# Editing a nanobody against bacteriophage Gp15 protein

Target, bacteriophage Gp15 protein: MINVMLDPLPEEWNGYKVNTSFRIGIQVFLVQYDKELNEYEKSDALIYLLFDEREHPDGDDLRQCVEWFLNGWFHDKPGSSKDNRRLVDYDIDQWRIYADFRQIYGIDLSLDEMHWWMFNGLLWNMPYKQSSFQQVIEIRRKKITSKMGKEERQAIKEAQEMYALEQPEEKKEYTEDEKAKIDEYDQMMAEIRAKKKAEKELGLV

Starting nanobody, numbered sequentially along the chain: QLQLVESGGGLVQAGGSMRLSCAASRNIRYIPMGWHRQAPGKQRELVAKIFLDKTSYADSVKGRFTISRDNTKNTVYLQMNSLKVEDTAVYYCAAIFPAYGFAYWGQGTQVTVSS

Modelled complex:
Amino acid sequence: MINVMLDPLPEEWNGYKVNTSFRIGIQVFLVQYDKELNEYEKSDALIYLLFDEREHPDGDDLRQCVEWFLNGWFHDKPGSSKDNRRLVDYDIDQWRIYADFRQIYGIDLSLDEMHWWMFNGLLWNMPYKQSSFQQVIEIRRKKITSKMGKEERQAIKEAQEMYALEQPEEKKEYTEDEKAKIDEYDQMMAEIRAKKKAEKELGLV
Amino acid sequence: QLQLVESGGGLVQAGGSMRLSCAASRNIRYIPMGWHRQAPGKQRELVAKIFLDKTSYADSVKGRFTISRDNTKNTVYLQMNSLKVEDTAVYYCAAIFPAYGFAYWGQGTQVTVSS
């Protein structure tokens, strides 16, 4: 277990050197939520982001490496594992995060460099009363319970609507229009595989 | 699908400069982009590539060519300076995904450097 006050933060996983700048971590999140990228484009971008052109893990090892990079800073396990909702968007929240780092720590994120784990440690442990980011996160995180009165529930819902993030689609029964979109995706994947075969036959990869 | 359209090619004197543009049909911020060229009777070769803030160049063009991009315009550029006759080729814009062995290619633009 790493102690940030005692140990240097890791820059490799199972012998693979990993790009660990917080700018890389932000970009990994933005790639994962980018609606214009297909799954192959996302995976290729993640590989470039984390490894450049160096050797990199594949398959399940790649998935484990990405999970370690993204979440390896977090050691507390209160009920957060039960809430899979998106709480941060580094594009929408950019000025809250930037301003809070300036005001609370005296750090200029446009100039300074730090490890992704250091960035998360600082970001998620900002004092609530001083951090506009943390206040928005608390609004997004708040769950309505049966013990709340009508006025309290309405106030929470109104605040949450103000700061809402678009959530990843959950699995659901598809309409005919949605089925057509799925078929378009499958067609695109088939075209990608055909292009991959052609590129290998030409020696380009 | 990603569509790529090159422009800016033509005839130029040796020692001159030229800028190629590649317009993409969608956001290319997280897509590795590059320029390739093919001279008559030769194999297509990588000239320059860019991903985010990282660039690389073929040895034959290093110091003379600069790849850049403008994500707000979905456009990649190749600034070519100190042009030589051996730079004469069809230049192709590409998005190449080495891990999956496929690419998107533009139609190409002719660059001719006269002595």
């Amino acid at each position: 277990m790493i102690n940030v006050m005692l140990d240097p933060l890791p820059e490799e996983w199972n012998g693979y050197k990993v790009n660990t700048s917080f700018r890389i971590g932000i970009q990994v999140f933005l790639v994962q939520y980018d609606k214009e990228l297909n799954e192959y484009e996302k995976s290729d971008a993640l590989i470039y982001l984390l490894f450049d052109e160096r050797e990199h893990p594949d398959g399940d090892d790649l998935r484990q490496c990405v999970e370690w990079f993204l979440n390896g800073w977090f050691h507390d396990k209160p009920g957060s594992s039960k809430d899979n909702r998106r709480l941060v968007d580094y594009d929408i929240d950019q000025w809250r995060i930037y301003a809070d780092f300036r005001q609370i720590y005296g750090i200029d994120l446009s100039l300074d460099e730090m490890h992704w784990w250091m960035f998360n440690g600082l970001l998620w442990n900002m004092p609530y009363k001083q951090s506009s980011f943390q206040q928005v996160i608390e609004i997004r995180r708040k769950k309505i319970t049966s013990k709340m009165g009508k006025e309290e529930r309405q106030a929470i819902k109104e605040a949450q609507e103000m700061y809402a993030l678009e959530q990843p689609e959950e699995k659901k029964e598809y309409t005919e229009d949605e089925k057509a979109k799925i078929d378009e995706y499958d067609q695109m994947m088939a075209e990608i595989r055909a292009k991959k075969k052609a590129e290998k036959e030409l020696g380009l990869v | 699908q990603l569509q790529l359209v090159e422009s800016g090619g033509g005839l130029v004197q040796a020692g001159g400069s030229m800028r190629l543009s590649c317009a993409a049909s969608r956001n290319i911020r997280y897509i590795p982009m590059g320029w390739h060229r093919q001279a008559p009777g030769k194999q297509r070769e990588l000239v320059a590539k860019i991903f985010l803030d990282k660039t690389s160049y073929a040895d034959s063009v290093k110091g003379r060519f600069t790849i850049s991009r403008d994500n707000t315009k979905n456009t990649v550029y190749l600034q070519m300076n100190s042009l030589k006759v051996e730079d004469t080729a069809v230049y192709y814009c590409a998005a190449i995904f080495p891990a999956y062995g496929f690419a998107y290619w533009g139609q190409g633009t002719q660059v001719t450097v006269s002595s």

All structures and binding outcomes here are computed predictions, not measurements.

## R26->K + I31->Y

Evaluate R26->K + I31->Y against the parent (the best design so far): is it predicted to bind better, worse or equally well?

Result: Far worse, by prediction. The parent's R26 forms a salt bridge with target E41 and a hydrogen bond to target E36's backbone, while its I31 rests on target L37. The mutant cannot be placed reliably. Lysine's fewer hydrogen-bond donors or tyrosine's bulk could be responsible.

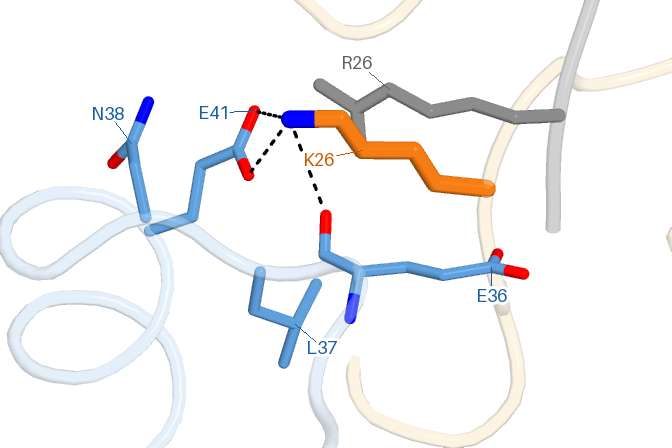
R26->K near target E36, L37 and E41, with the old side chain gray, the new one orange and target residues blue. These views use one predicted model apiece and draw its polar contacts as dashes; the discussion ignores those that don't recur across predictions.

## P98->L

Is P98->L predicted to make the binder less effective?

Result: No, it is modelled as about equally effective, and the parent stays. Like proline, leucine touches target Y48. It adds a backbone hydrogen bond to target D44, and the pose shifts, with binder A99 also meeting D44. These contacts bring no clear benefit.

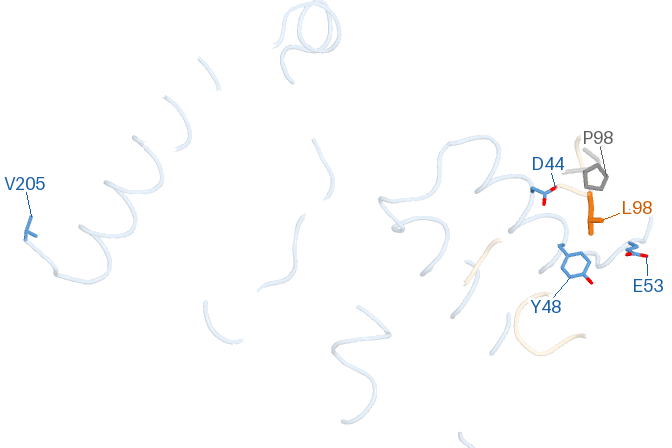
P98->L near target D44, Y48 and E53.

## F97->K + F102->Y

Does F97->K + F102->Y gain or lose predicted affinity compared with the parent?

Result: It loses a great deal of predicted affinity. The parent's F97 lies against target E41 and D44, and its F102 against target Y40. The mutant has no dependable pose. Lysine's charge may not compensate for a lost ring, even beside acids, though the tyrosine could also contribute.

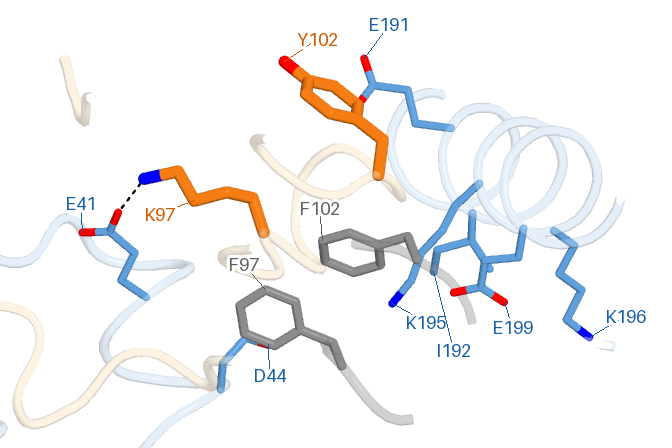
F97->K + F102->Y with target E41, D44 and K195.

## F51->V + Y100->F

Should I prioritize F51->V + Y100->F when choosing binders to make?

Result: No, predicted binding falls, and the pose becomes uncertain. Binder F51 covers target A45, Y48 and L49, a patch valine may be too small to fill. Phenylalanine also lacks the hydroxyl available to binder Y100, which hydrogen-bonds to target S43 in the parent.

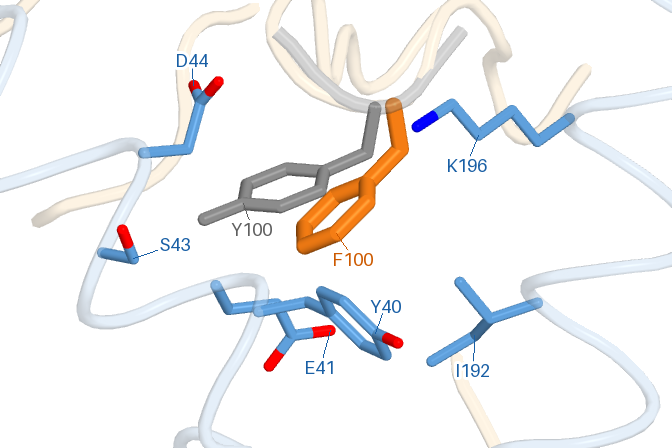
Y100->F laid onto the parent's pose, near target Y40, S43 and D44.

## Y30->D + Y100->F

What does Y30->D + Y100->F do to the predicted strength of the complex?

Result: It greatly weakens the modelled complex, leaving no trustworthy pose. The parent's Y30 sits against target Q27, L30 and V31. A short, charged aspartate probably suits this largely nonpolar patch poorly, although its effect is not separated from that of Y100->F.

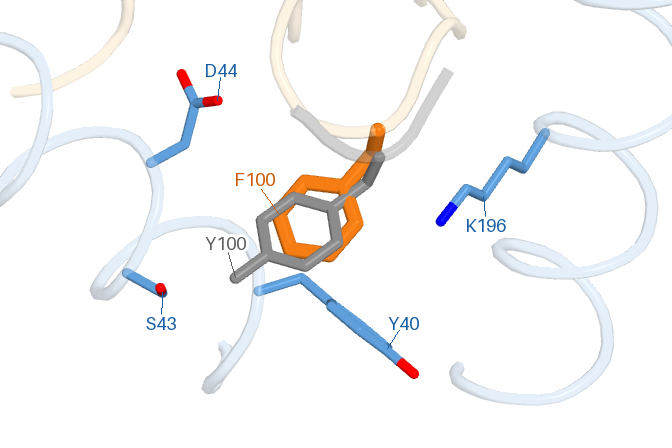
Y100->F overlaid on the parent's pose, beside target Y40, S43 and D44.

## I31->V + K49->L

Evaluate I31->V + K49->L: is the predicted binding better, worse or equivalent?

Result: It is predicted to be far worse, with an unresolved pose. Leucine cannot reproduce the salt bridge from binder K49 to target E53, and valine shortens the side chain touching target L37. Either loss might explain the fall.

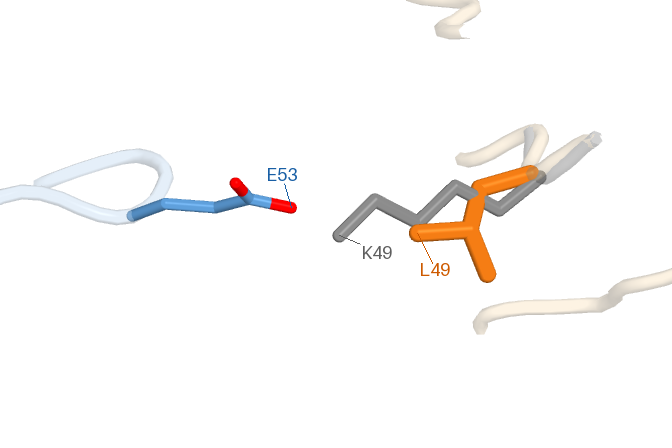
K49->L laid onto the parent's pose, beside target E53.

## F51->D + I96->D

Is F51->D + I96->D expected to make the binder less effective?

Result: Yes, it is predicted to be much less effective, and no reliable pose emerges. Binder F51 loses the ring covering target A45, Y48 and L49, while binder I96, which only grazes target D44, becomes acidic. Lost packing and charge repulsion are both plausible causes.

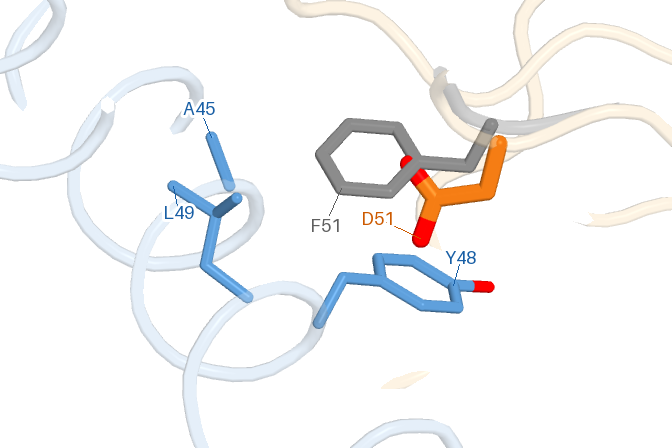
F51->D laid onto the parent's pose, near target A45, Y48 and L49.

## P98->R

Does P98->R gain or lose predicted affinity compared with the parent?

Result: It gains predicted affinity and becomes the parent. Proline rests on target Y48. In a shifted pose, arginine lies against target E53 and hydrogen-bonds to target D52's backbone, while its own backbone bonds to target D44. Leucine also makes the D44 bond without benefit, so the gain probably comes from the long, positive side chain reaching this acidic loop.

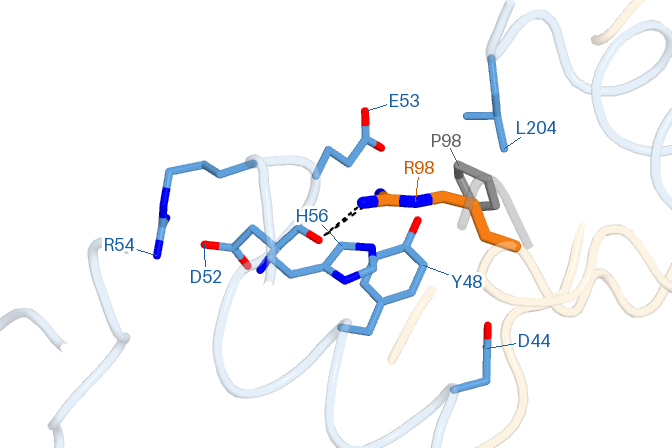
P98->R among target D44, Y48, D52 and E53.

## L52->F + K54->R

Should I prioritize making L52->F + K54->R?

Result: No, predicted binding falls. Binder F52 keeps leucine's contact with target L49 and adds target Q27 and V31. Binder R54 retains the salt bridge to target D52 and bonds to target Y48's backbone. Other contacts appear too, including a salt bridge from binder R29 to target D91, so the contacts do not explain the decline.

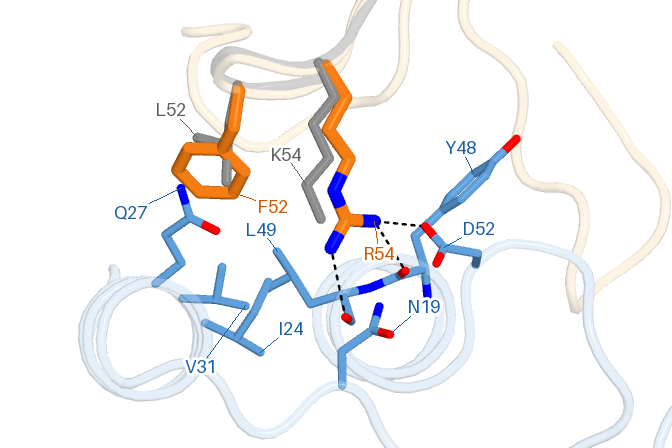
L52->F + K54->R near target Q27, V31, L49 and D52, with the parent laid onto the new pose.

## F51->Y + G101->Y

What does F51->Y + G101->Y do to the complex's predicted strength?

Result: It weakens the modelled complex. Binder Y51 still touches target Y48 and bonds to target A45's backbone, but loses target L49. Binder Y101 reaches target K181, I182 and Y185, whereas glycine has no lasting contact. A hydroxyl may suit the nonpolar patch poorly, or the added ring may strain the binder's loop.

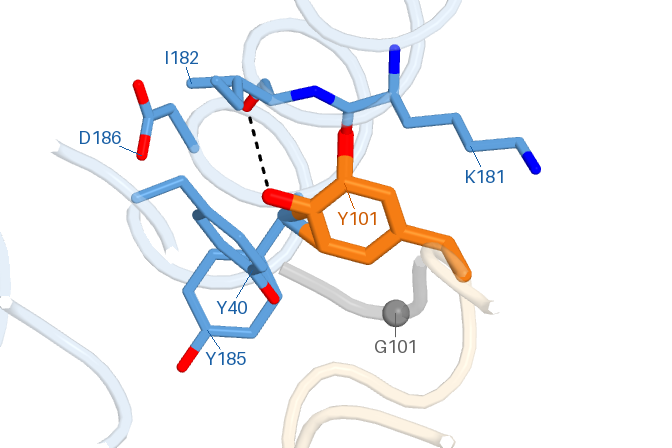
G101->Y near target K181, I182 and Y185, with the parent laid onto the new pose.

## Y100->A + G101->A

Evaluate Y100->A + G101->A: is the predicted binding better, worse or equivalent?

Result: Roughly equivalent by prediction, so the parent stays. Binder Y100's packing against target Y40 and S43 disappears, and neither alanine holds a contact. The ring may be dispensable, or a new hydrogen bond from binder Y104 to target E41 may offset its loss.

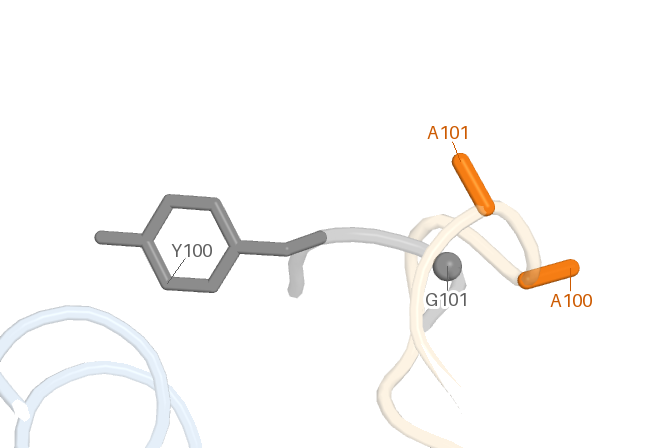
Y100->A + G101->A, with the parent laid onto the new pose and no target residue close enough to draw.

## I31->Y

Is I31->Y predicted to make the binder less effective?

Result: Yes, it is modelled as less effective. Tyrosine keeps the contact with target L37 and adds a hydrogen bond to target E41, and binder R98's backbone gains one to target Y185. However, binder Y30 loses target L30, suggesting that the larger ring disturbs neighboring packing.

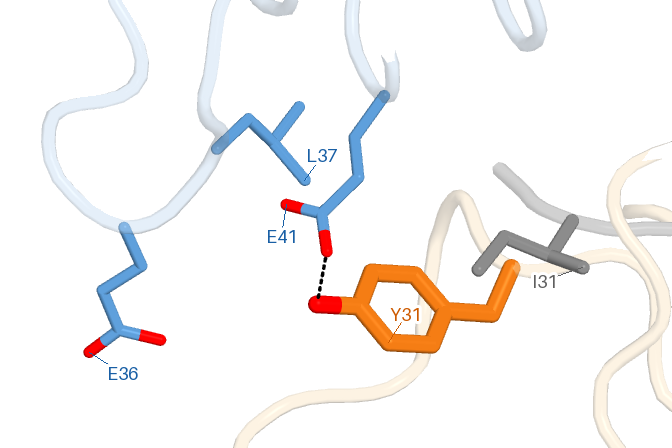
I31->Y beside target E36, L37 and E41.

## R98->P + G101->K

Does R98->P + G101->K gain or lose predicted affinity?

Result: It loses predicted affinity. Proline only brushes target D44 and Y48, giving up arginine's hydrogen bonds and its contact with target E53. The lysine finds no stable partner. Reversing the earlier gain at binder position 98 is the likeliest cause, though lysine may contribute.

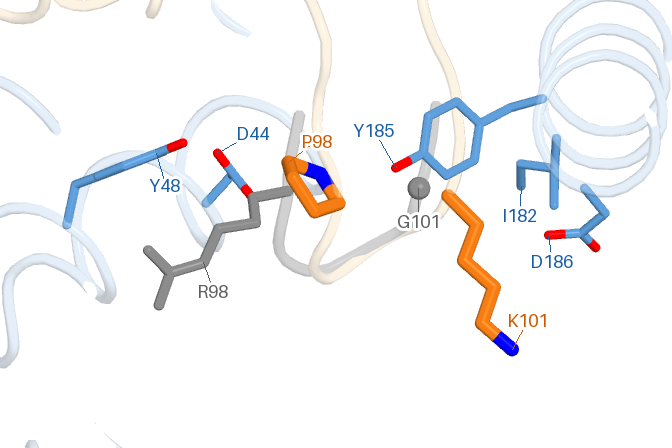
R98->P + G101->K near target D44, Y48 and Y185, with the parent laid onto the new pose.

## R26->E

Should I prioritize making R26->E?

Result: No, predicted binding falls sharply, and the mutant cannot be placed with confidence. Binder R26 engages target E41 and the backbone of target E36. Glutamate puts a negative charge beside these acids, probably turning attraction into repulsion.

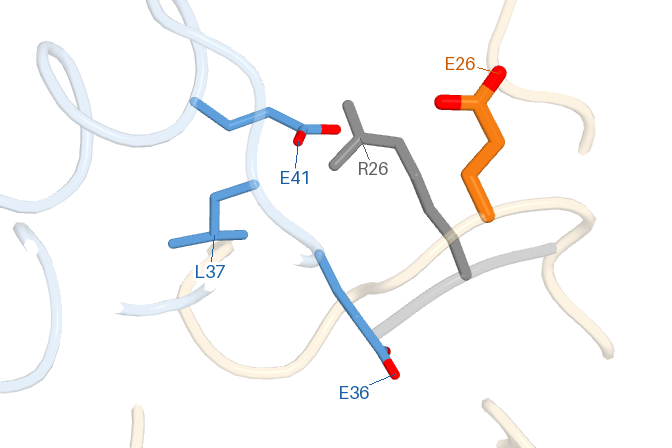
R26->E beside target E36, L37 and E41.

## R26->I

What does R26->I do to the complex's predicted strength?

Result: It severely weakens the modelled complex, again without a dependable pose. Isoleucine's side chain can neither pair with target E41 nor bond to target E36's backbone. Since a neutral replacement also fares badly, arginine's own interactions appear to matter.

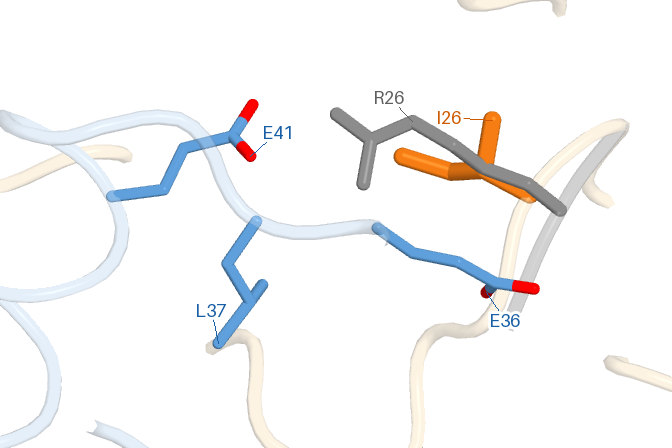
R26->I laid onto the parent's pose, near target E36, L37 and E41.

## P32->A + G101->P

Evaluate P32->A + G101->P: is the predicted binding better, worse or equivalent?

Result: It is predicted to be better, and this mutant becomes the parent. Binder A32 keeps the contact with target Y48, while binder P101, like glycine, has no steady partner. Binder R98 gains packing against target I47 and a bond to target E53's backbone, though binder Y30 loses target L30. The edits may reshape the loops to seat arginine better, but neither can be credited alone.

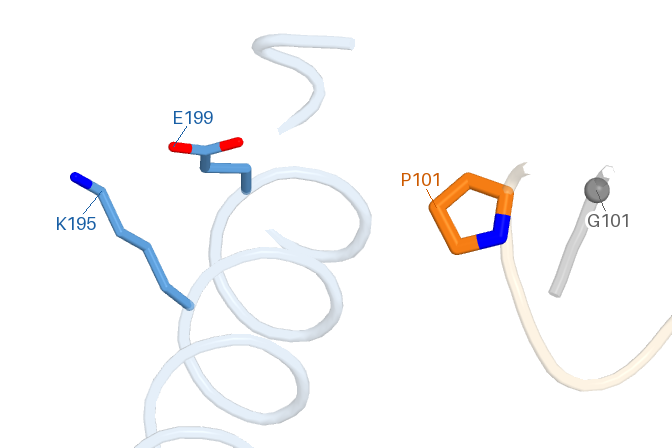
G101->P with target K195 and E199.

## R98->N + Y104->L

Is R98->N + Y104->L expected to make the binder less effective?

Result: Yes, it is predicted to be far less effective. The pose shifts, and asparagine keeps target D44 and Y48 but loses target I47 and the backbone bonds to target D52, E53 and R54. It is probably too short to reach that loop. Leucine also removes binder Y104's hydrogen bond to target E41, which may add to the cost.

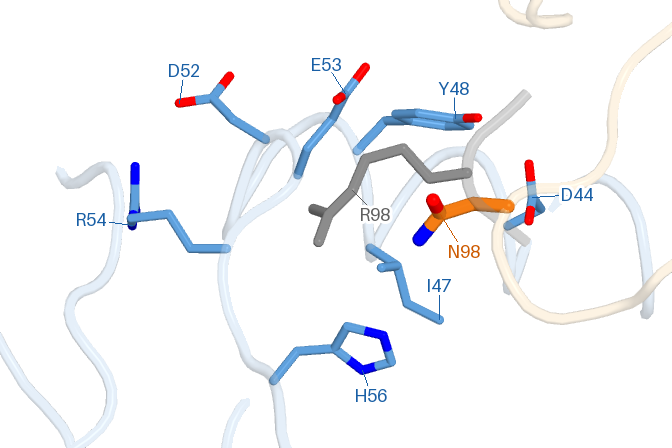
R98->N with target D44, Y48, D52, E53 and R54.

## A32->P + R98->V

Does A32->P + R98->V gain or lose predicted affinity?

Result: It loses predicted affinity. Binder position 32 touches target Y48 either way. Valine retains target D44 and Y48 but gives up target I47 and the D52 to R54 loop, a loss that new packing of binder L52 on target L49 apparently cannot offset. The restored proline may share the responsibility.

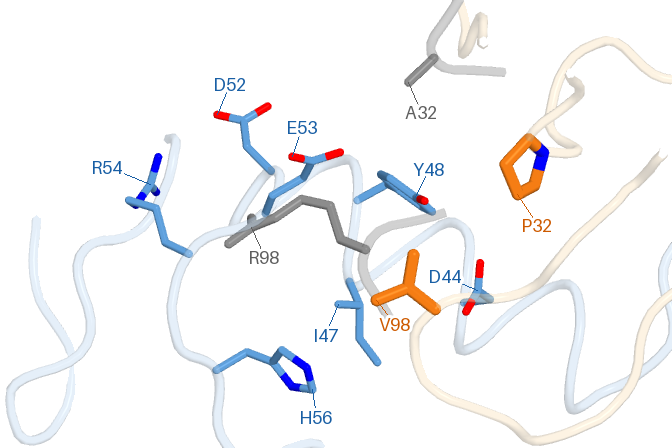
A32->P + R98->V with target D44, I47, Y48 and E53.

## What this target wants from a binder

The best design carries P32->A + P98->R + G101->P. It is predicted to bind far better than the starting nanobody, with moderate confidence in the modelled interface.

Its sequence: QLQLVESGGGLVQAGGSMRLSCAASRNIRYIAMGWHRQAPGKQRELVAKIFLDKTSYADSVKGRFTISRDNTKNTVYLQMNSLKVEDTAVYYCAAIFRAYPFAYWGQGTQVTVSS

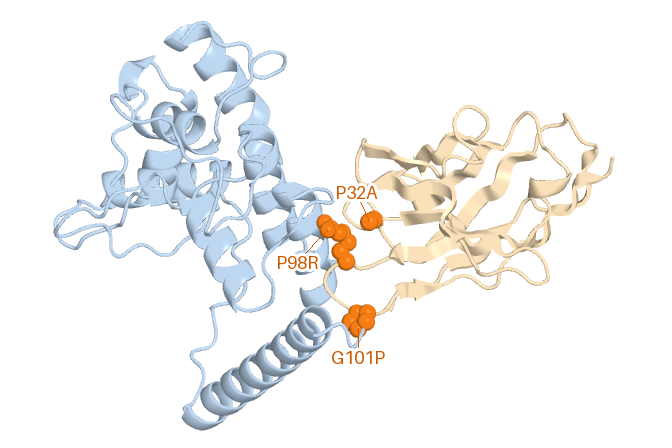
The whole final complex, with the target pale blue, the binder pale orange and side chains that differ from the start as orange spheres.

The predictions favor long, positive side chains facing this acidic surface. Single edits support arginine at binder position 26, against target E36 and E41, and at position 98, reaching the target's D52 to R54 loop. Binder K49 and K54 add salt bridges to target E53 and D52, though they are tested only in paired edits.

Along the target's helices and the adjoining loop, the predictions favor keeping the binder's aromatic and nonpolar packing: Y30 on target Q27 and V31, I31 on target L37, F51 on target A45, Y48 and L49, and F97 and F102 around target Y40. Except for I31, this evidence also comes from paired edits. Binder A32 and P101 are favored together, Y104's bond to target E41 may be worth keeping, and Y100 appears more tolerant of change.

The predictions argue against acids at binder positions 26, 30, 51 and 96, tyrosine at 31, and shorter replacements for either key arginine. Added contacts alone do not ensure better predicted binding.